Mutating a minibinder against a bacterial flavodoxin domain

The target was a bacterial flavodoxin domain-containing protein, possibly just one domain of it. The site was a largely nonpolar patch formed by a short helix and nearby loops, with several lysines around it. Everything said here about structures and binding came from computational prediction, with nothing measured.

The target sequence was: MKTAIIYASSHHGNTKKLVDAIAKENQVDAIDIISEKDADISDYDFIGIASGIVFSKYYPQILEYLEKKLPAGKKVFFIHTAGDPRENQNGSAKKITDERECEYLGTYFCKGFDTFGPFKIIGGINKKHPDQSDIDGAVKFFDGIKRKYIFQVYPVSYECN

The starting binder, 69 residues long, was: QKDVDYEDMKKIANEAERRLGSGSPRMLLFVKLFNNLSDEELSDELAEELINDPIFMKAFKEARKKILQ

Computed backbone of the complex, before any changes:
Amino acid sequence: MKTAIIYASSHHGNTKKLVDAIAKENQVDAIDIISEKDADISDYDFIGIASGIVFSKYYPQILEYLEKKLPAGKKVFFIHTAGDPRENQNGSAKKITDERECEYLGTYFCKGFDTFGPFKIIGGINKKHPDQSDIDGAVKFFDGIKRKYIFQVYPVSYECN
Amino acid sequence: QKDVDYEDMKKIANEAERRLGSGSPRMLLFVKLFNNLSDEELSDELAEELINDPIFMKAFKEARKKILQ
């Protein structure tokens, strides 16, 4: 399973920490689309889409990248970090992947250090996040995707001879 | 020592509002900040204005101290 994770992370590096941990343990190409906005992902089977959250959405850079570069029919998963993380914050990105007939594999999310807007007033929230438990959770999430793919492609035949 | 999370921030903001008054110019500016999060430059400018207001910051610092004790 040839896998890329495209990501856009804030200067705090919340989302990058999760993506780097997955890429350290796995054969995964981590692509920072802030610096590589034209990267070609057409040769990957699995596409991870990782972002911070602003206004209950993935970053505009991720949404613009998906509109321009996401091929149809890929297997996709989402990762996000937020000050107040919720699963449905992937909605605008997932709408694009659904329109491209991509297979949805799941979403992982956790708290991240957030100094945006009103949180700046008190020096931020979740200063110690993502912590090691959050990072380990991202790695376990990806391991779960790998296991499901292996069983779908190479099912164990029951011996009935 | 305690890390401030989203729920703590809500409690701090509510306590600061009690100290400043819900209809006060400072709290109206804080509400304006929340209503304009889609405009990153404006929301950053409003946050900086509040940070530089000693009456506002005193109320928030005291509220933080009360909530996190």

At the outset, the binder's helices gathered around target Pro118, Phe119, Ile121 and Ile122, while its N-terminal loop ran along target Asn126 to Lys128. Target Phe55 and Phe116 met another binder loop. Each step changed the running best, which at first was this starting design.

The first step combined D3H, L37W and F56I. Binder Asp3 had hydrogen-bonded to the backbone of target Lys127 and Lys128, Leu37 had rested against target Phe55 and Phe116, and Phe56 had touched target Ile121. Together the mutations were predicted to diminish binding, and they were dropped. The variant could not be placed reliably on the target, and no one mutation could be blamed.

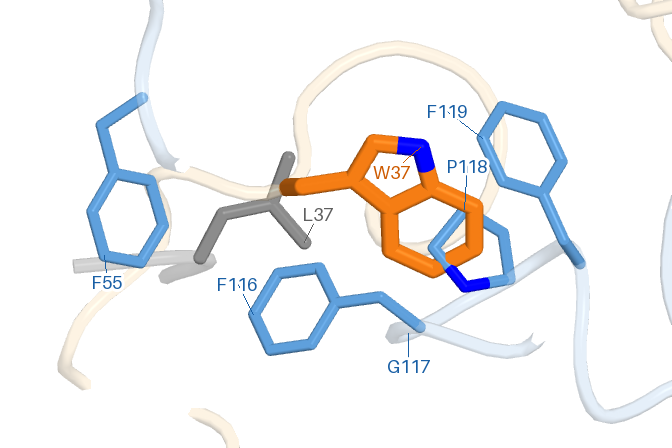
L37W is overlaid on the earlier design's pose near target Phe55 and Phe116, with the old side chain gray, the new one orange and target residues blue. Throughout, dashed lines are the polar contacts of just the one model drawn; the text goes by what most predictions agree on, which may be fewer bonds.

The next step, S38G, changed a binder loop serine that lay against target Phe55. Predicted binding got a boost, and this became the running best. Gly38 only grazed Phe55, but binder Glu40, Ala47 and Phe60 gained contacts with target Phe116, Lys120 and Ile122, respectively. Glycine allows backbone angles that other residues resist, so it may have let the following helices settle against the target.

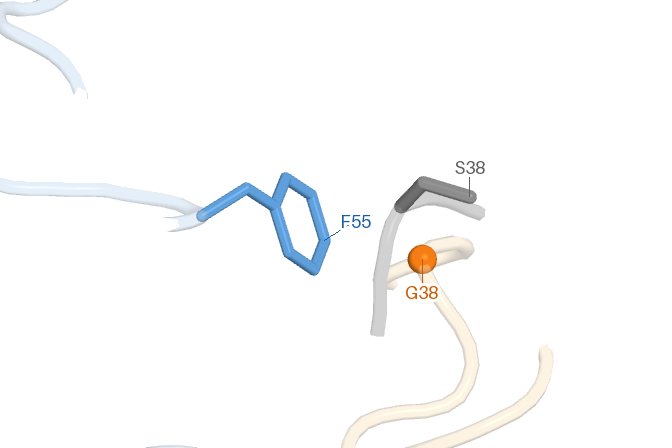
S38G is shown beside target Phe55.

Then came L33V, in the binder's second helix, where leucine touched target Gly117 and Pro118. The mutation was predicted to diminish binding and was left behind. No dependable bound arrangement emerged. Valine is shorter and less suited to helices, so it may have cost reach or local stability.

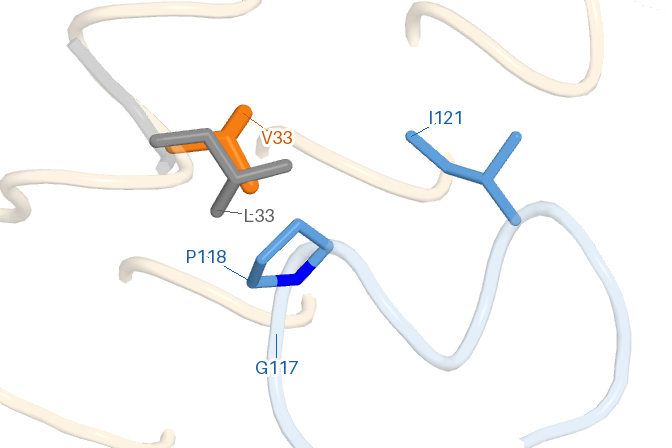
L33V is overlaid on the earlier design's pose near target Gly117, Pro118 and Ile121.

V4A and Y6F were made together. Binder Val4 had touched target Ile122 and Ile125 and shared a backbone hydrogen bond with Asn126, while binder Tyr6 had met target Asp84, Phe119 and Ile125. Computed binding diminished, so neither was kept. Phe6 retained the tyrosine's partners, whereas Ala4 held only the hydrogen bond, and binder Met57 left target Ile121. Lost nonpolar contact was a plausible cause, though the missing tyrosine hydroxyl could also have mattered.

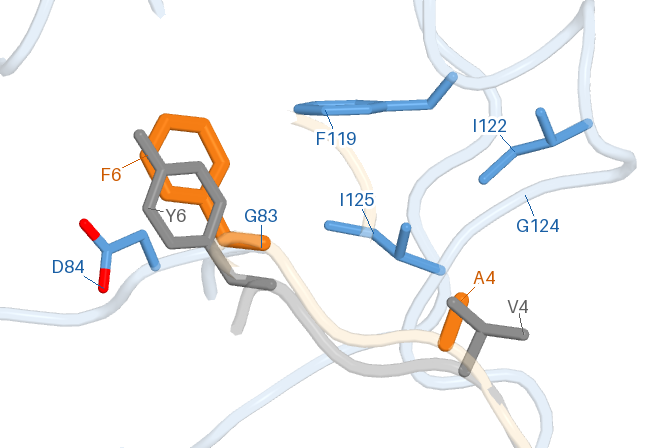
V4A and Y6F are shown with target Asp84, Phe119, Ile122 and Ile125.

In the binder's first helix, M9F replaced a methionine lying against target Pro118, Phe119 and Ile122. This was predicted to boost binding and was carried forward. Phe9 kept those partners and also reached target Ile125. Elsewhere, binder Leu37 gained target Pro118, Leu50 lost target Ile121, and Asp3 lost a hydrogen bond to target Asn126. A flat, rigid ring probably filled this nonpolar hollow better than a flexible chain.

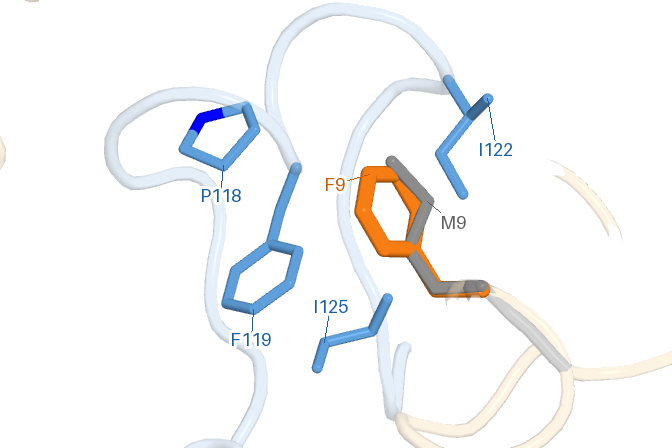
M9F is shown among target Pro118, Phe119, Ile122 and Ile125.

Another step paired D3H with Y6H, changing the binder aspartate that held the target backbone and the tyrosine beside target Asp84, Phe119 and Ile125. The pair was predicted to diminish binding greatly and was discarded. There was no trustworthy placement to inspect. Histidine may have replaced the aspartate's hydrogen bonding poorly, or the tyrosine's broad ring, or both.

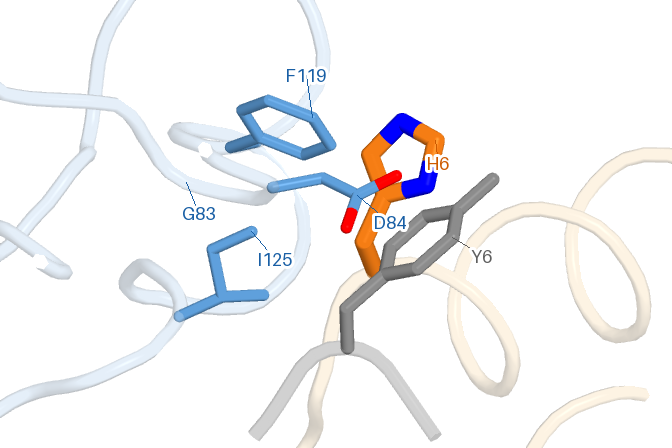
Y6H is shown near target Gly83, Asp84, Phe119 and Ile125.

F56Y added a hydroxyl to a ring in the binder's fourth helix that touched target Ile121. Modelled binding diminished sharply, and phenylalanine stayed. Tyr56 still touched Ile121, so the contacts did not explain the loss. One possibility was that a polar group sat badly in these greasy surroundings.

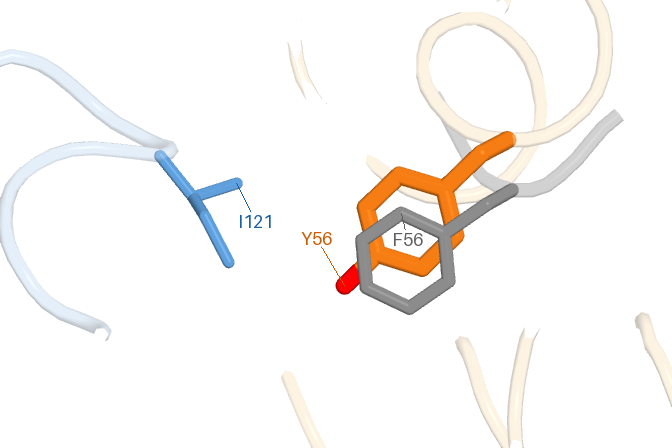
F56Y is shown next to target Ile121.

In the binder's third helix, S43M replaced a serine that just brushed target Phe116. The prediction was a boost to binding, giving a new running best. Met43 lay against target Phe55 and Phe116, and binder Asn36 also reached Phe55, while binder Leu37 gave up target Phe116 and Pro118. The longer, nonpolar side chain probably covered aromatic surface that serine could not.

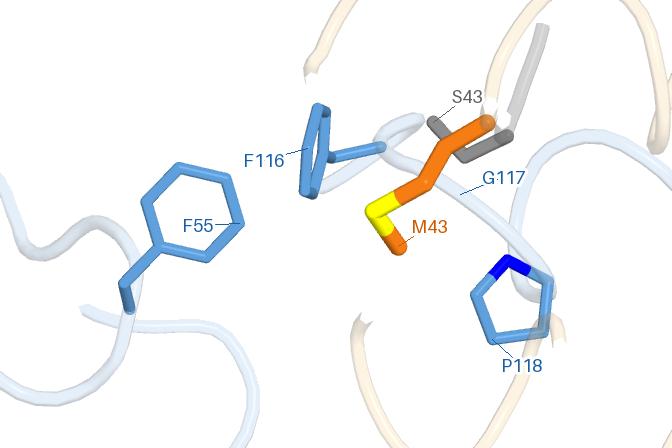
S43M is shown with target Phe55, Phe116, Gly117 and Pro118.

F56Y was then tried on this updated binder, where Phe56 still met target Ile121. Again it was predicted to diminish binding greatly and was rejected. This time Tyr56 had no lasting target contact, and binder Leu50 touched Ile121. The same result in two backgrounds strengthened the inference that the hydroxyl was poorly accommodated.

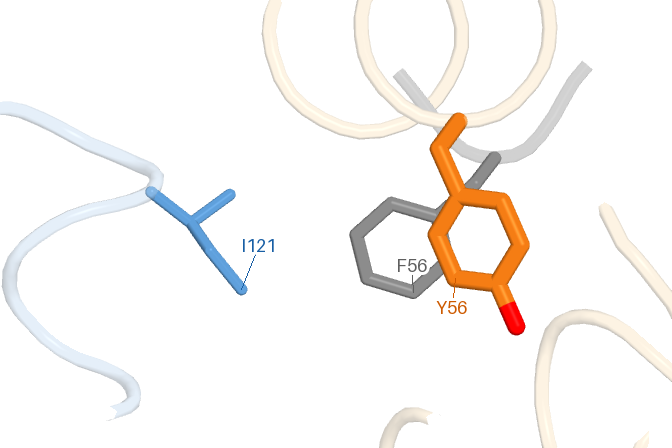
F56Y is shown alongside target Ile121.

F9Q and E48Y followed. Binder Phe9 had occupied the hollow formed by target Pro118, Phe119, Ile122 and Ile125, and binder Glu48 had made a salt bridge with target Lys120. Expected binding was greatly diminished, and the running best stood. The variant's position on the target was uncertain. A polar amide in a nonpolar hollow seemed a likely cost, but it could not be separated from the loss of the charge.

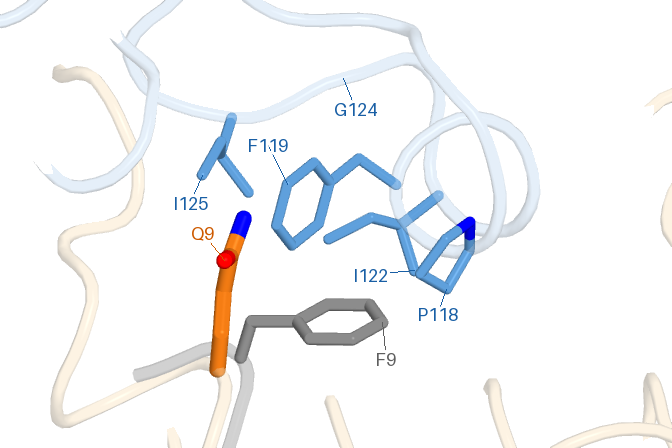
F9Q is overlaid on the earlier design's pose among target Pro118, Phe119, Ile122 and Ile125.

D3N changed binder Asp3 alone, which lay along target Asn126 to Lys128 and hydrogen-bonded to the backbone of both lysines. It was predicted to diminish binding and was not kept. Asn3 retained the bond to Lys127 but lost the one to Lys128. A carboxylate accepts hydrogen bonds through both oxygens and complements nearby positive charge, which probably explained why a similarly shaped amide fell short.

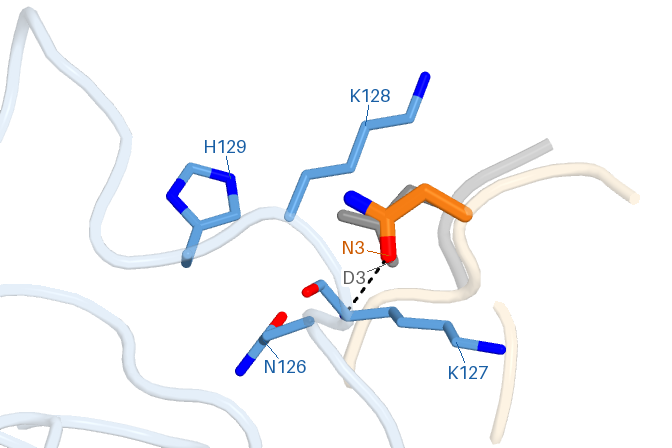
D3N is shown beside target Asn126, Lys127, Lys128 and His129.

The next step brought F34W, L37E and I51M. Binder Phe34 had touched target Pro118, Leu37 by now had no consistent partner, and Ile51 had met target Lys120 and Ile121. The combination boosted predicted binding, and all three were carried forward. Trp34 and Met51 kept the same partners, and Glu37 stayed off the interface. The contacts therefore offered no explanation, and no single mutation could take the credit.

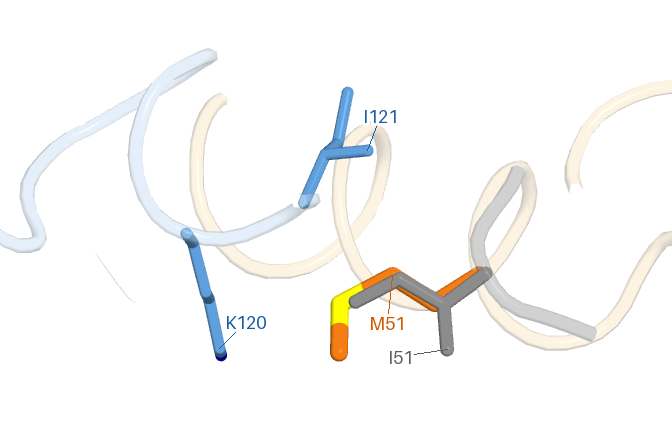
I51M is shown with target Lys120 and Ile121.

D44E lengthened a binder aspartate that formed a salt bridge with target Lys120. Predicted binding was essentially unchanged, so aspartate remained. Glu44 preserved the bridge, and binder Glu40 picked up target Phe55. The flexible lysine could presumably meet an acid of either length.

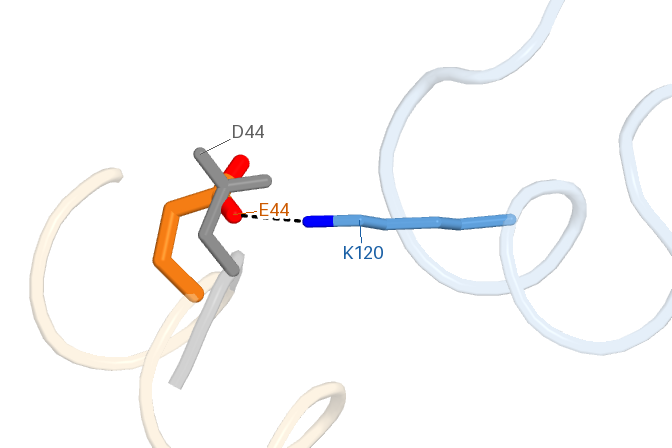
D44E is shown beside target Lys120.

D3V, L33V and F60I came together. Binder Asp3 had bonded to the target backbone from Asn126 to Lys128, Leu33 had touched target Gly117 and Pro118, and Phe60 had covered target Ile121 and Ile122. The set was predicted to diminish binding severely and was dropped. Val3 made none of those hydrogen bonds, Val33 reached only Pro118, and Ile60 merely skimmed its partners. Despite some gains along the third helix, binder Val4, Phe9 and Phe30 also lost contacts, suggesting that the interface had loosened in several places.

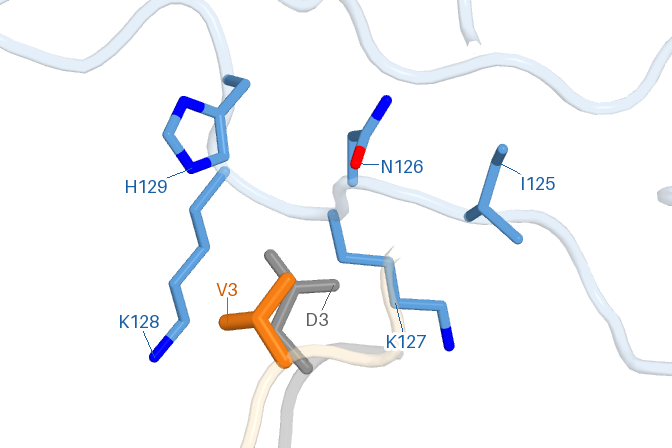
D3V is shown along target Ile125 to His129.

F56I was next made alone, replacing the binder ring beside target Ile121. Computed binding held about level, and the running best kept Phe56. Ile56 made no persistent target contact. Binder Leu50 met Ile121 and Arg64 hydrogen-bonded to the backbone of target Ile122, while binder Asp44 lost its salt bridge. Set beside the tyrosine results, this suggested that staying nonpolar mattered more at position 56 than touching the target.

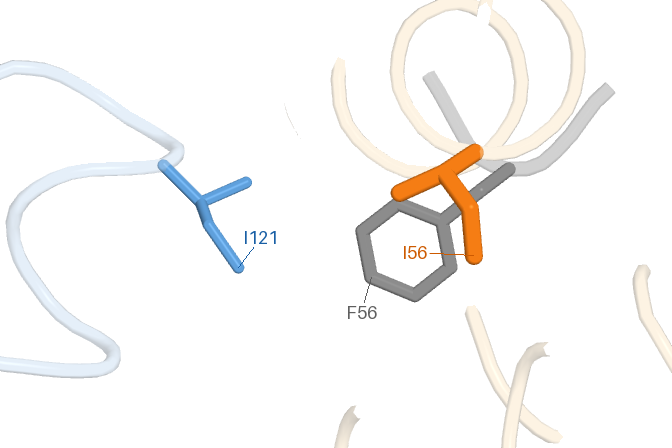
F56I is shown near target Ile121.

F9W enlarged the binder ring that sat among target Pro118, Phe119, Ile122 and Ile125. This diminished modelled binding and was set aside. Trp9 no longer reached Ile125. Binder Met43 gained target Gly117, but Phe30 lost target Pro118, Asn36 lost target Phe55, and Glu48 lost its salt bridge. Tryptophan was probably too bulky for a hollow that suited phenylalanine.

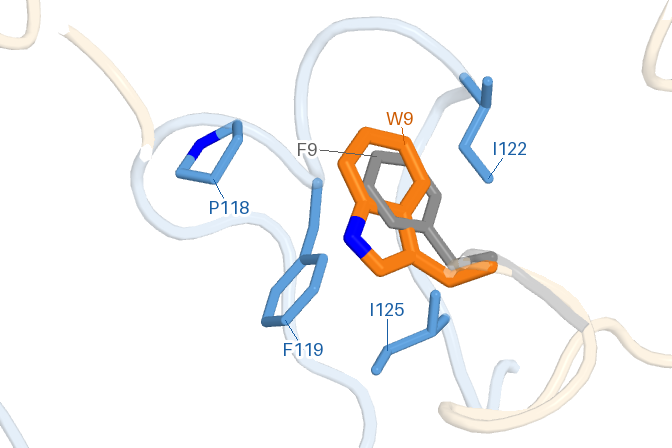
F9W is shown among target Pro118, Phe119, Ile122 and Ile125.

L28Q and A47V changed binder Leu28, which had no regular target partner, and binder Ala47, which touched target Lys120. They were predicted to boost binding, and both entered the running best. Gln28 remained off the interface, while Val47 met target Gly117 as well as Lys120. Among other shifts, binder Trp34 gained target Phe119, Leu33 lost target Gly117, and Glu40 moved from target Phe116 to Phe55. Valine may have filled a small gap, although a contribution from Gln28 could not be excluded.

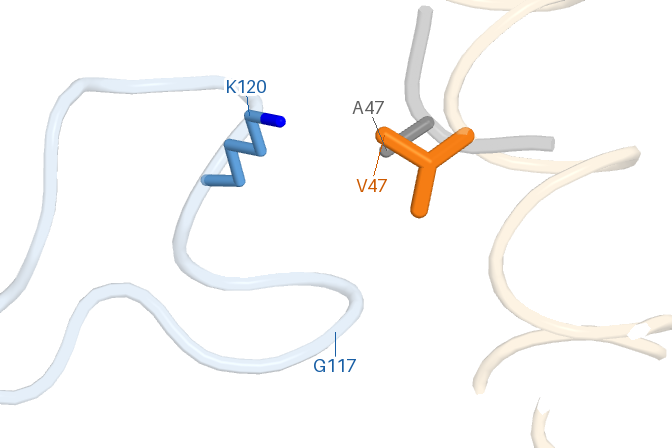
A47V is shown with target Gly117 and Lys120.

E40W replaced the binder glutamate lying against target Phe55. Binding was predicted to diminish, and glutamate was retained. Trp40 reached target Val54 as well as Phe55, and binder Leu50 and Phe60 gained contacts. However, binder Asp3, Val4 and Leu33 lost packing against target Lys127, Ile122 and Pro118, respectively. The large ring may have won contact at the edge by shifting the binder elsewhere.

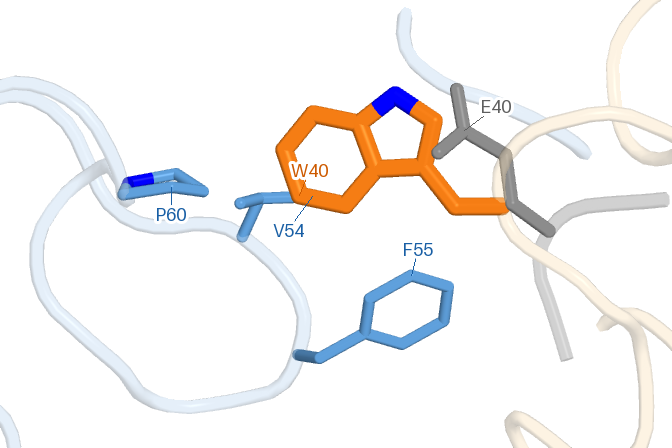
E40W is shown near target Val54, Phe55 and Pro60.

The overall best design carried M9F, L28Q, F34W, L37E, S38G, S43M, A47V and I51M. Together these were predicted to boost binding greatly over the start, with a confidently modelled interface.

Its sequence was: QKDVDYEDFKKIANEAERRLGSGSPRMQLFVKLWNNEGDEELMDELVEELMNDPIFMKAFKEARKKILQ

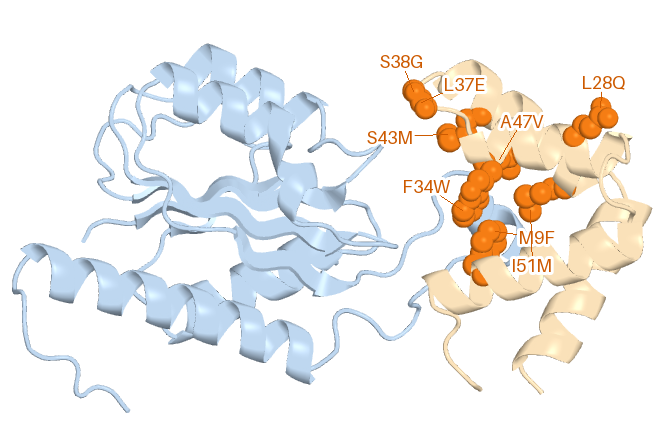
The whole final complex is shown with the target pale blue, the binder pale orange and the side chains that differ from the start as orange spheres.

So what did this target want? The predictions favored a fitted nonpolar surface around target Pro118, Phe119, Ile121, Ile122 and Ile125. On the binder, that meant phenylalanine at 9, leucine at 33 and a nonpolar residue at 56. Binder Val4, Tyr6, Phe30, Trp34, Val47, Met51, Met57 and Phe60 completed the surface, although none was tested alone. Near target Phe55 and Phe116, the predictions preferred binder methionine at 43, with glycine at 38 in the preceding loop.

Among polar contacts, the best support was for aspartate at binder position 3, bonding to the backbone of target Lys127 and Lys128. Binder Val4's backbone bond to target Asn126 and Asp5's salt bridge to target Lys111 were also present in the final model, whereas the salt bridges to target Lys120 were gone. The predictions argued against removing the charge at binder position 3, shortening Leu33, adding a hydroxyl at 56, or putting tryptophan at 9 or 40.